The target was a DUF4268 domain-containing protein.

Target sequence: MPAGRLARRSDPHDWNRFDNYLKTHQGYLAHWERIGFLLEDALEWRFEEDWSRITIRGRLHFRGGYSIAVDKVLEVRSIRGRCEVRTKYYAYQALRTTPDEEVRRLFRYDNDHQYTREGHPDEHHKHIVDEAGQEHVIWVGRQNWPTLHKVIDELFTLALQLDGTLWQ

Starting binder: MRRRSLIVKFKFPYFREGGRRRYRVTIIVFDPDTGEVVAVVPIEIDIDSEDGEGPLATSIFRIIESLLRALRRD

Modelled complex:
């Protein structure tokens, strides 16, 4: 069952018009805000003078002390006066800050090259933290590369499991 | 730092008017070198538009390009 309601054949991480990218990005965040899970979008979009890339960095803050730290780089190209973007680098770190300000790592998705190893055909990995606090790195592959919306959906599901009174 | 850039925040409000959904996008532009807000630009964009050249992208790039040009001359 696809996240976001509609299965599409296009690769959401490949070249797309920036307008469509931004509408989709903001539309999903508005959805999570309307549901009441997303409380604050503190992402900052950095536009470089040479227009070669766009950097997105910051945090999304959610109900229950949950957050996602986002670090993303979009490549930019201009085709016939139209700006297109493609995701080059991403890191999504799911966290929970407790009332006593202790920060717990929950999971992370990234394409950081430092975790590329023999037997892992590409750089797309997930980091999972078990109950003992130990981190495990799992290859997920380019075919399972999540959108930010899917990462939020995973965090939402986890938050409901960990905090049965999240909406109380 | 020699390279100029702008930091943009998008607020994600939208509303329904006359049965159509619209973005009300507030663009807050910061100068990363000074840390000061250089512009706050409200834009209303029709969410339900299927035009691939949507006015949102065009407006944002034109505003950012104009601001970057202004900063470069200073």
């Amino acid at each position: 069952m696809p996240a976001g309601r509609l299965a599409r054949r296009s690769d959401p991480h490949d070249w797309n018009r920036f307008d469509n990218y931004l509408k989709t990005h903001q539309g999903y965040l508005a959805h999570w805000e309307r549901i009441g899970f997303l409380l604050e979008d503190a992402l900052e979009w950095r536009f470089e003078e040479d227009w070669s890339r766009i950097t997105i960095r910051g945090r999304l803050h959610f109900r229950g002390g949950y957050s996602i730290a986002v670090d993303k780089v979009l490549e930019v190209r201009s085709i016939r006066g139209r700006c297109e973007v493609r995701t080059k680098y991403y890191a999504y770190q799911a966290l929970r800050t407790t009332p006593d300000e202790e920060v717990r790592r929950l999971f992370r998705y990234d394409n950081d090259h430092q975790y590329t190893r023999e037997g892992h055909p590409d750089e797309h990995h997930k980091h999972i933290v078990d109950e003992a606090g130990q981190e495990h790195v799992i290859w997920v592959g380019r075919q399972n590369w999540p959108t930010l919306h899917k990462v939020i959906d995973e965090l939402f599901t986890l938050a409901l499991q960990l905090d049965g009174t999240l909406w109380q | 730092m020699r390279r100029r850039s702008l930091i943009v925040k998008f607020k994600f409000p939208y509303f329904r008017e006359g049965g159509r959904r619209r973005y009300r996008v507030t663009i807050i532009v910061f100068d990363p070198d000074t840390g000061e807000v250089v512009a706050v630009v409200p834009i209303e964009i029709d969410i339900d538009s299927e035009d691939g050249e949507g006015p949102l992208a065009t407006s944002i790039f034109r505003i950012i390009e104009s601001l970057l040009r202004a900063l470069r001359r200073d």

All structures and outcomes here were predicted by computation, and none was measured in an experiment.

Trial 1 combined p.Lys9Trp, p.Phe10Met and p.Glu65Ile, and was predicted to be harmful relative to the starting design. On the binder's first strand, Lys9 had formed a salt bridge with target Glu44, and Phe10 had rested against target Leu22 and Trp45. Glu65, on the binder's second helix, had only grazed target Trp51. The variant could not be placed reliably, so lost charge pairing and aromatic packing were only possible explanations.

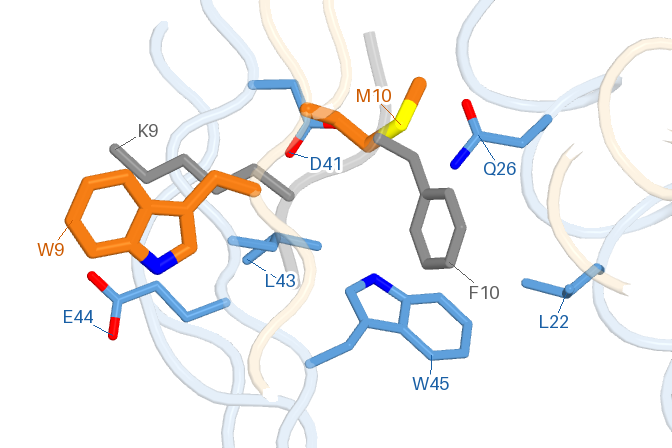
Binder edits p.Phe10Met and p.Lys9Trp near target Leu22, Glu44 and Trp45, with old side chains in gray, new ones in orange and target residues in blue. Dashes in these pictures mark polar contacts in a single prediction; a bond that most other predictions lack is treated as absent in the text.

In trial 2, p.Arg3Met, p.Leu6Ser and p.Ile64Val were together predicted to be harmful. Binder Arg3 had made no lasting contact, but Leu6 had paired its backbone with that of target Phe47, and Ile64 had lain against target Phe47 and Trp51. No dependable bound structure emerged. Serine may have supported the strand poorly, or the shorter valine may have covered less of the aromatic patch.

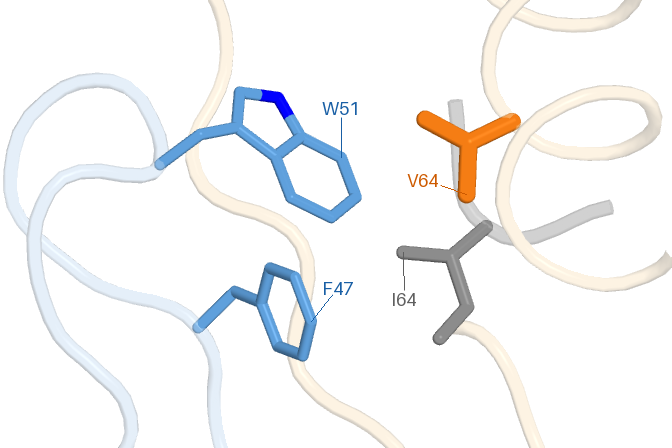
Binder edit p.Ile64Val beside target Phe47 and Trp51.

Trial 3 paired p.Lys9Leu with p.Leu56Arg, and the predicted effect was harmful. The edits removed the binder's charged partner for target Glu44 and put a charge where Leu56 had met the nonpolar target Leu22. Either mismatch could have mattered, but the variant's position was too uncertain to tell. The starting design remained the current lead.

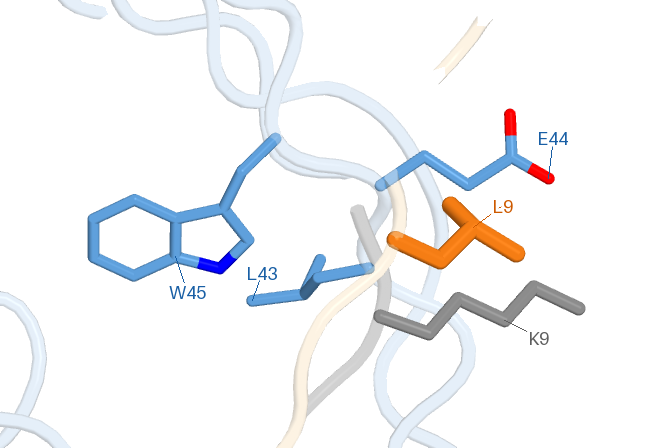
Binder edit p.Lys9Leu near target Leu43, Glu44 and Trp45, with the variant overlaid on the earlier design's pose.

The edits of trial 4, p.Arg4Lys and p.Glu65Asp, were predicted to be helpful. Binder Lys4 kept the loop's backbone pairing with target Glu49 and added hydrogen bonding from its backbone to that residue. Binder Asp65 lay against target Trp51 and hydrogen-bonded to it, suggesting that the shorter acid was better placed to meet the indole NH. Elsewhere, binder Ser59 and Ile60 gained hydrogen bonds to target Asp19, while binder Phe61 lost contact with target Phe18 and Phe47. Neither edit was tested alone, and both entered the current lead.

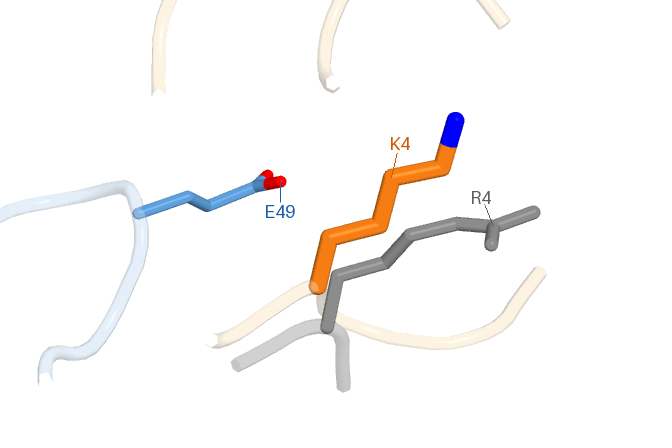
Binder edit p.Arg4Lys beside target Glu49.

Trial 5 made the single edit p.Ala57Tyr, which was predicted to be helpful. In the current lead, this alanine on the second helix had no consistent target contact. Tyrosine reached target Asp19, Leu22, Lys23 and Gln26, probably because a large ring with a polar tip suited this partly nonpolar, partly polar helical surface. Binder Phe61 regained target Phe18, and binder Leu68 picked up target Phe47, although the hydrogen bonds from binder Ser59 and Ile60 disappeared. The edit was carried forward.

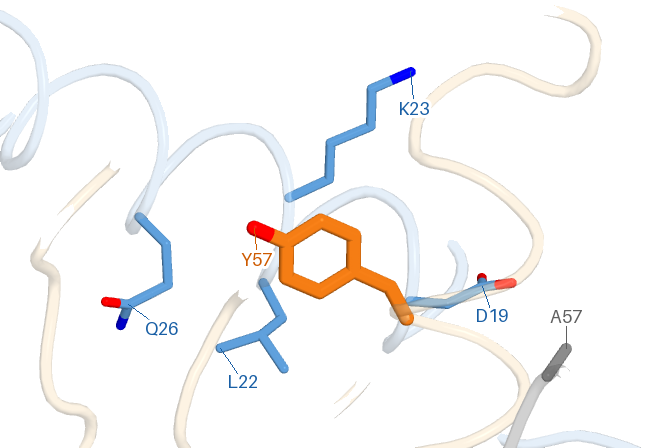
Binder edit p.Ala57Tyr among target Asp19, Leu22, Lys23 and Gln26, with the old binder overlaid on the new pose.

For trial 6, p.Arg3Leu and p.Leu6Gly were predicted to be very harmful. Binder Arg3 by then touched target Glu49, and Leu6 still shared a backbone hydrogen bond with target Phe47. The variant had no trustworthy placement. Glycine can form the same bond, but its flexibility may have loosened the strand, a reading consistent with the earlier serine. Removing a positive charge beside an acidic target loop could also have contributed.

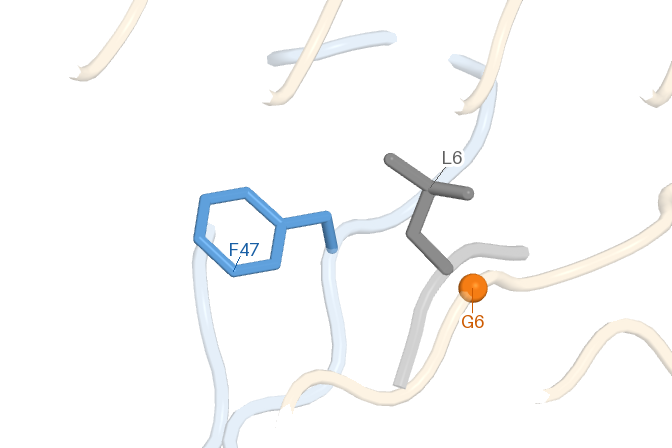
Binder edit p.Leu6Gly beside target Phe47.

Trial 7 introduced p.Leu68His and p.Arg72Leu, a pair predicted to be strongly harmful. Near the end of the binder's second helix, Leu68 had covered target Phe47, Glu49 and Trp51, while Arg72 had leaned on Glu49. New contacts could not be assigned with confidence. Histidine was plausibly too polar for the aromatic patch, and leucine offered no charge to complement the glutamate.

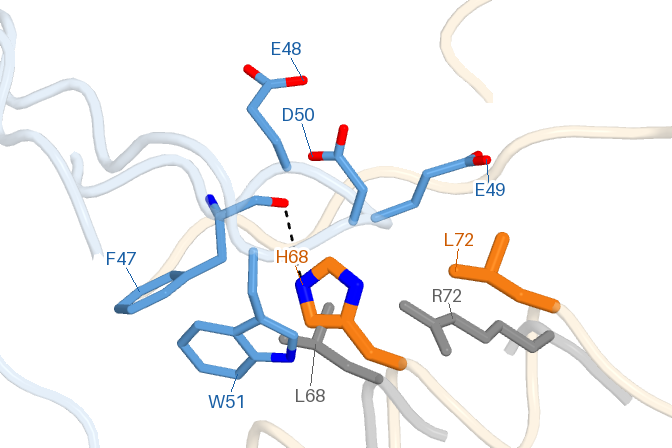
Binder edits p.Leu68His and p.Arg72Leu near target Phe47, Glu49 and Trp51.

In trial 8, p.Phe61Met, p.Leu68Ala and p.Leu71Met gave a markedly harmful prediction. Binder Phe61 had nestled against target Phe18, Trp51 and Cys83, and Leu68 against the adjoining patch, whereas Leu71 had merely brushed target Glu49. Removing a ring and shortening a leucine probably thinned the helix's hydrophobic face, although no reliable complex was available to show it.

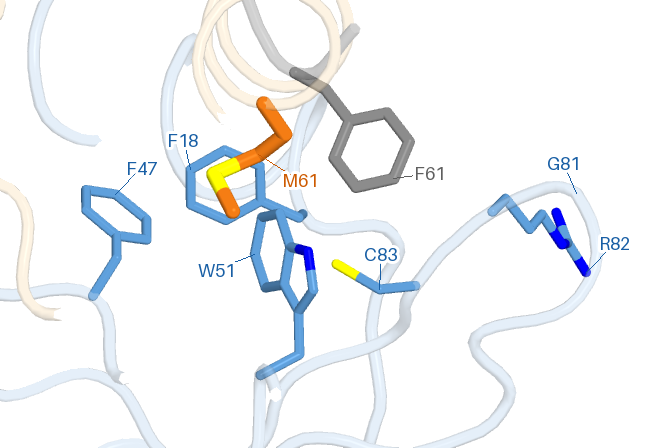
Binder edit p.Phe61Met near target Phe18, Trp51 and Cys83, with the variant superimposed on the earlier design's pose.

Trial 9 brought together p.Phe10Ile, p.Phe61Met and p.Asp65His, and was predicted to be very harmful. It replaced the binder ring that met target Leu22, Gln26 and Trp45, the ring that met target Phe18, Trp51 and Cys83, and the acid that hydrogen-bonded to Trp51. The binding arrangement became uncertain, and the cost could not be traced to any one edit.

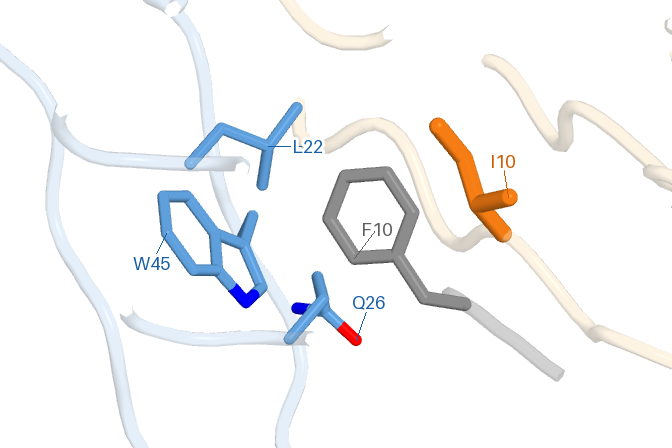
Binder edit p.Phe10Ile near target Leu22, Gln26 and Trp45, with the variant overlaid on the earlier design's pose.

Taken together, p.Gly54Asn, p.Leu68Ala and p.Leu71Arg in trial 10 were predicted to be harmful. Unlike the glycine, binder Asn54 touched target Asp19 and hydrogen-bonded to its backbone, but binder Ala68 and Arg71 held no persistent contact. The binder shifted, with its Tyr57 leaving target Leu22, Lys23 and Gln26 for target Trp51 and Cys83. The new contacts apparently did not make up for the packing that Leu68 and Tyr57 had provided.

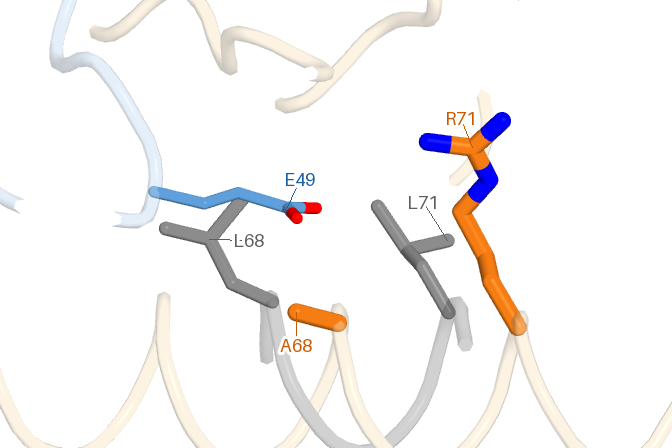
Binder edits p.Leu68Ala and p.Leu71Arg near target Glu49, with the old binder superimposed on the new pose.

Tested alone in trial 11, p.Phe61Leu was predicted to be harmful. Leucine kept contact with target Phe18 and touched Asp19, but no longer packed against Trp51 or Cys83. Binder Ile60 also parted from target Leu22. Hydrophobicity alone therefore seemed insufficient at binder position 61. A need for the broad ring would also fit both trials that placed methionine there.

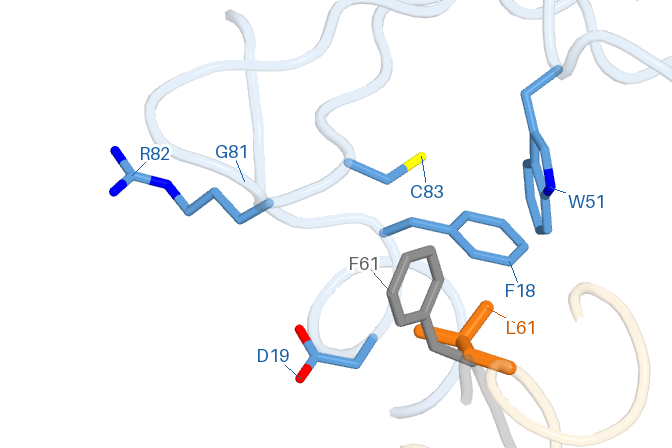
Binder edit p.Phe61Leu among target Phe18, Asp19, Trp51 and Cys83.

Trial 12 comprised p.Phe12Ala, p.Ile60Met and p.Asp65Gln, with a predicted effect that was severely harmful. In a binder loop, alanine gave up the contacts Phe12 had made with target Gln26, Leu29 and Asp41. Binder Met60 still met target Leu22, but Gln65 lost the hydrogen bond to target Trp51 and scarcely reached it. Binder Tyr57 and Phe61 also shed some packing. These losses seemingly outweighed new polar links from binder Ser5 and Arg72 to target Glu48 and Glu49, respectively.

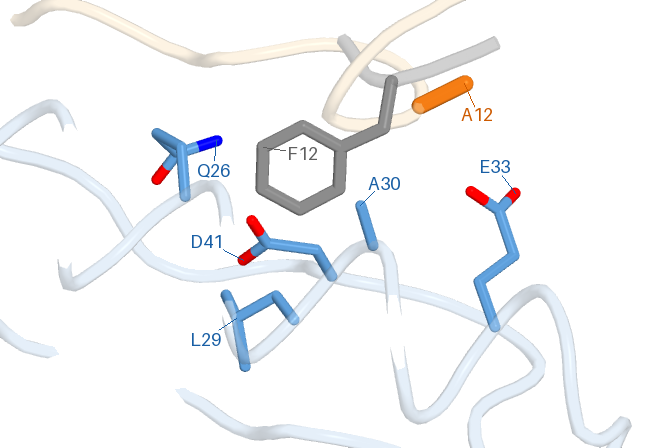
Binder edit p.Phe12Ala near target Gln26, Leu29 and Asp41.

In trial 13, the set p.Val8Ser, p.Phe12Tyr and p.Leu68Arg was predicted to be very harmful. Binder Val8 had paired with the backbone of target Trp45, and both it and Leu68 had touched target Phe47. Polar replacements probably suited that ring poorly. Without a dependable model of the complex, the effect of adding a hydroxyl to binder Phe12 stayed unknown.

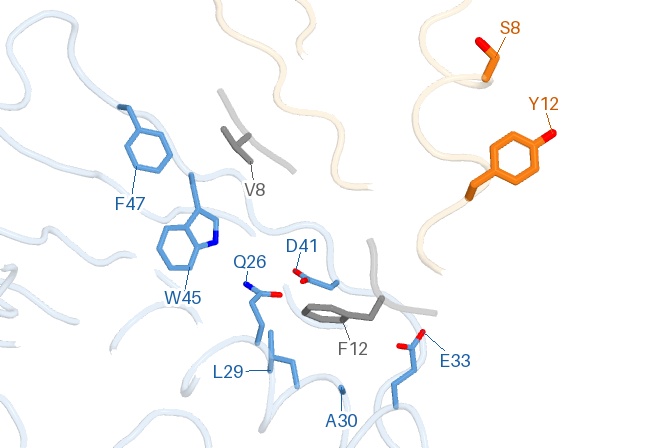
Binder edits p.Phe12Tyr and p.Val8Ser near target Gln26, Asp41, Trp45 and Phe47, with the variant overlaid on the earlier design's pose.

Trial 14 applied p.Lys9Arg, p.Tyr57Asn and p.Leu68Arg, which were predicted to be strongly harmful. Binder position 9, previously against target Glu44, kept its charge. Asparagine, however, was probably too small to span the target helix as Tyr57 had, and arginine again replaced a leucine that faced aromatic rings. The variant's placement was unresolved, and the current lead was still the design from trial 5.

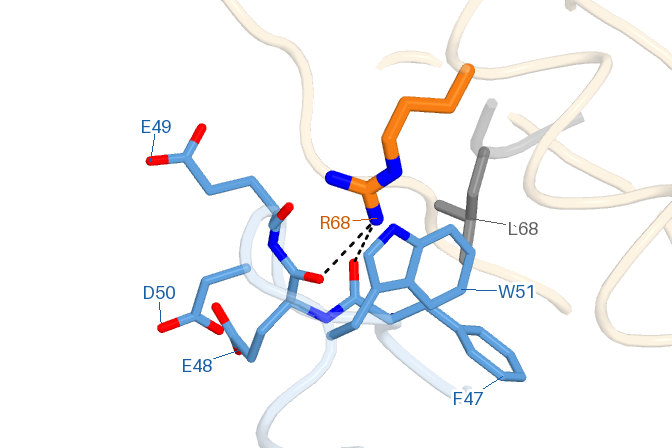
Binder edit p.Leu68Arg near target Phe47, Glu49 and Trp51.

In trial 15, p.Arg3Lys, p.Val8Ile and p.Tyr14Asp were predicted to be very helpful. Where binder Arg3 had touched only target Glu49, Lys3 lay along Glu48, Glu49 and Asp50, forming a salt bridge with Asp50 and a hydrogen bond with target Ser52. Binder Ile8, β-branched and nonpolar like valine, preserved the pairing with target Trp45 and the contact with Phe47. Binder Tyr14 had only skimmed target Arg34, and Asp14 made no stable contact, but the neighboring Phe15 now settled against that arginine. Lysine's fit to the acidic loop was a plausible contributor, though no edit was isolated. All three joined the current lead.

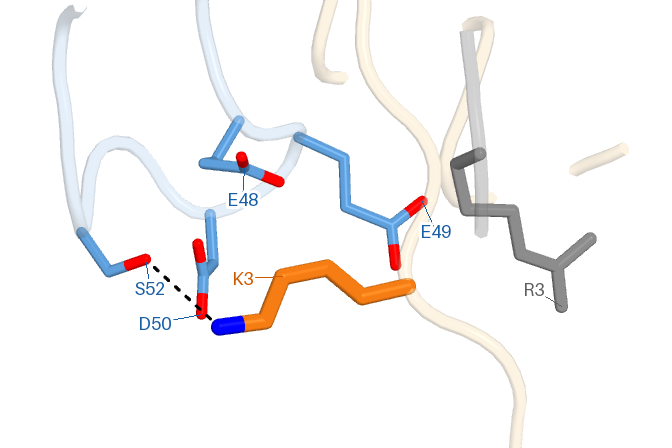
Binder edit p.Arg3Lys near target Glu48, Glu49, Asp50 and Ser52, with the old binder overlaid on the new pose.

Trial 16 combined p.Ile27Leu, p.Val38Leu and p.Ser66Ala, and was predicted to be helpful. These positions, on the binder's second strand, third strand and second helix, had no regular target contact before or after. Binder Phe10 gained contact with target Phe47, perhaps through subtle repacking of the fold, but the contacts did not clearly explain the result. The edits were kept.

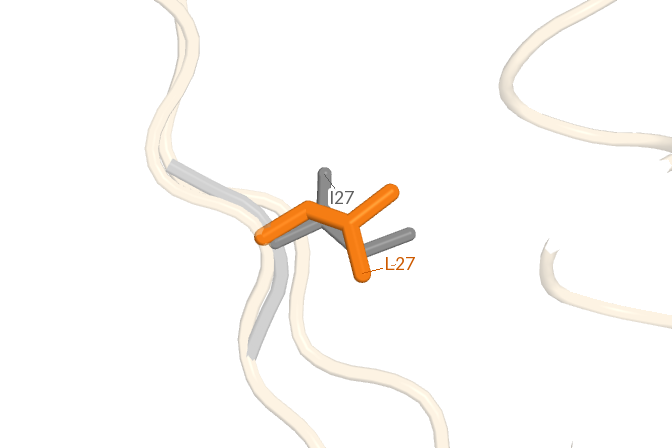
Binder edit p.Ile27Leu, with no target residue near enough to be drawn.

The best design overall carried the edits of trials 4, 5, 15 and 16. It was predicted to be far better than the start, with a confidently modelled interface.

Final binder: MRKKSLIIKFKFPDFREGGRRRYRVTLIVFDPDTGEVLAVVPIEIDIDSEDGEGPLYTSIFRIIDALLRALRRD

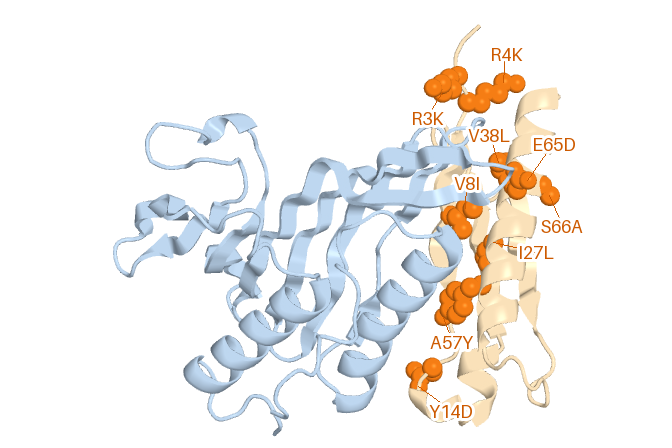
The whole final complex, with the target in pale blue, the binder in pale orange and side chains that differ from the start as orange spheres.

The predictions favored a binder whose backbone paired, at positions 4, 6 and 8, with target Glu49, Phe47 and Trp45. Along that stretch they favored lysine at 3 for the target's acidic loop, leucine at 6, a β-branched nonpolar residue at 8 and lysine at 9 beside target Glu44, followed by phenylalanines at 10 and 12. On the binder's second helix, single edits gave the clearest support to Tyr57, lying across the target helix from Asp19 to Gln26, and Phe61, set against target Phe18, Trp51 and Cys83. Combined edits pointed to bulky aliphatic residues at 64 and 68 over target Phe47 and Trp51, a short hydrogen-bond acceptor at 65 for Trp51, and arginine at 72 near target Glu49. Largely on the evidence of such combinations, the predictions disfavored serine or glycine at binder position 6, serine at 8, smaller replacements for the interface aromatics, and small, polar or charged residues at 68.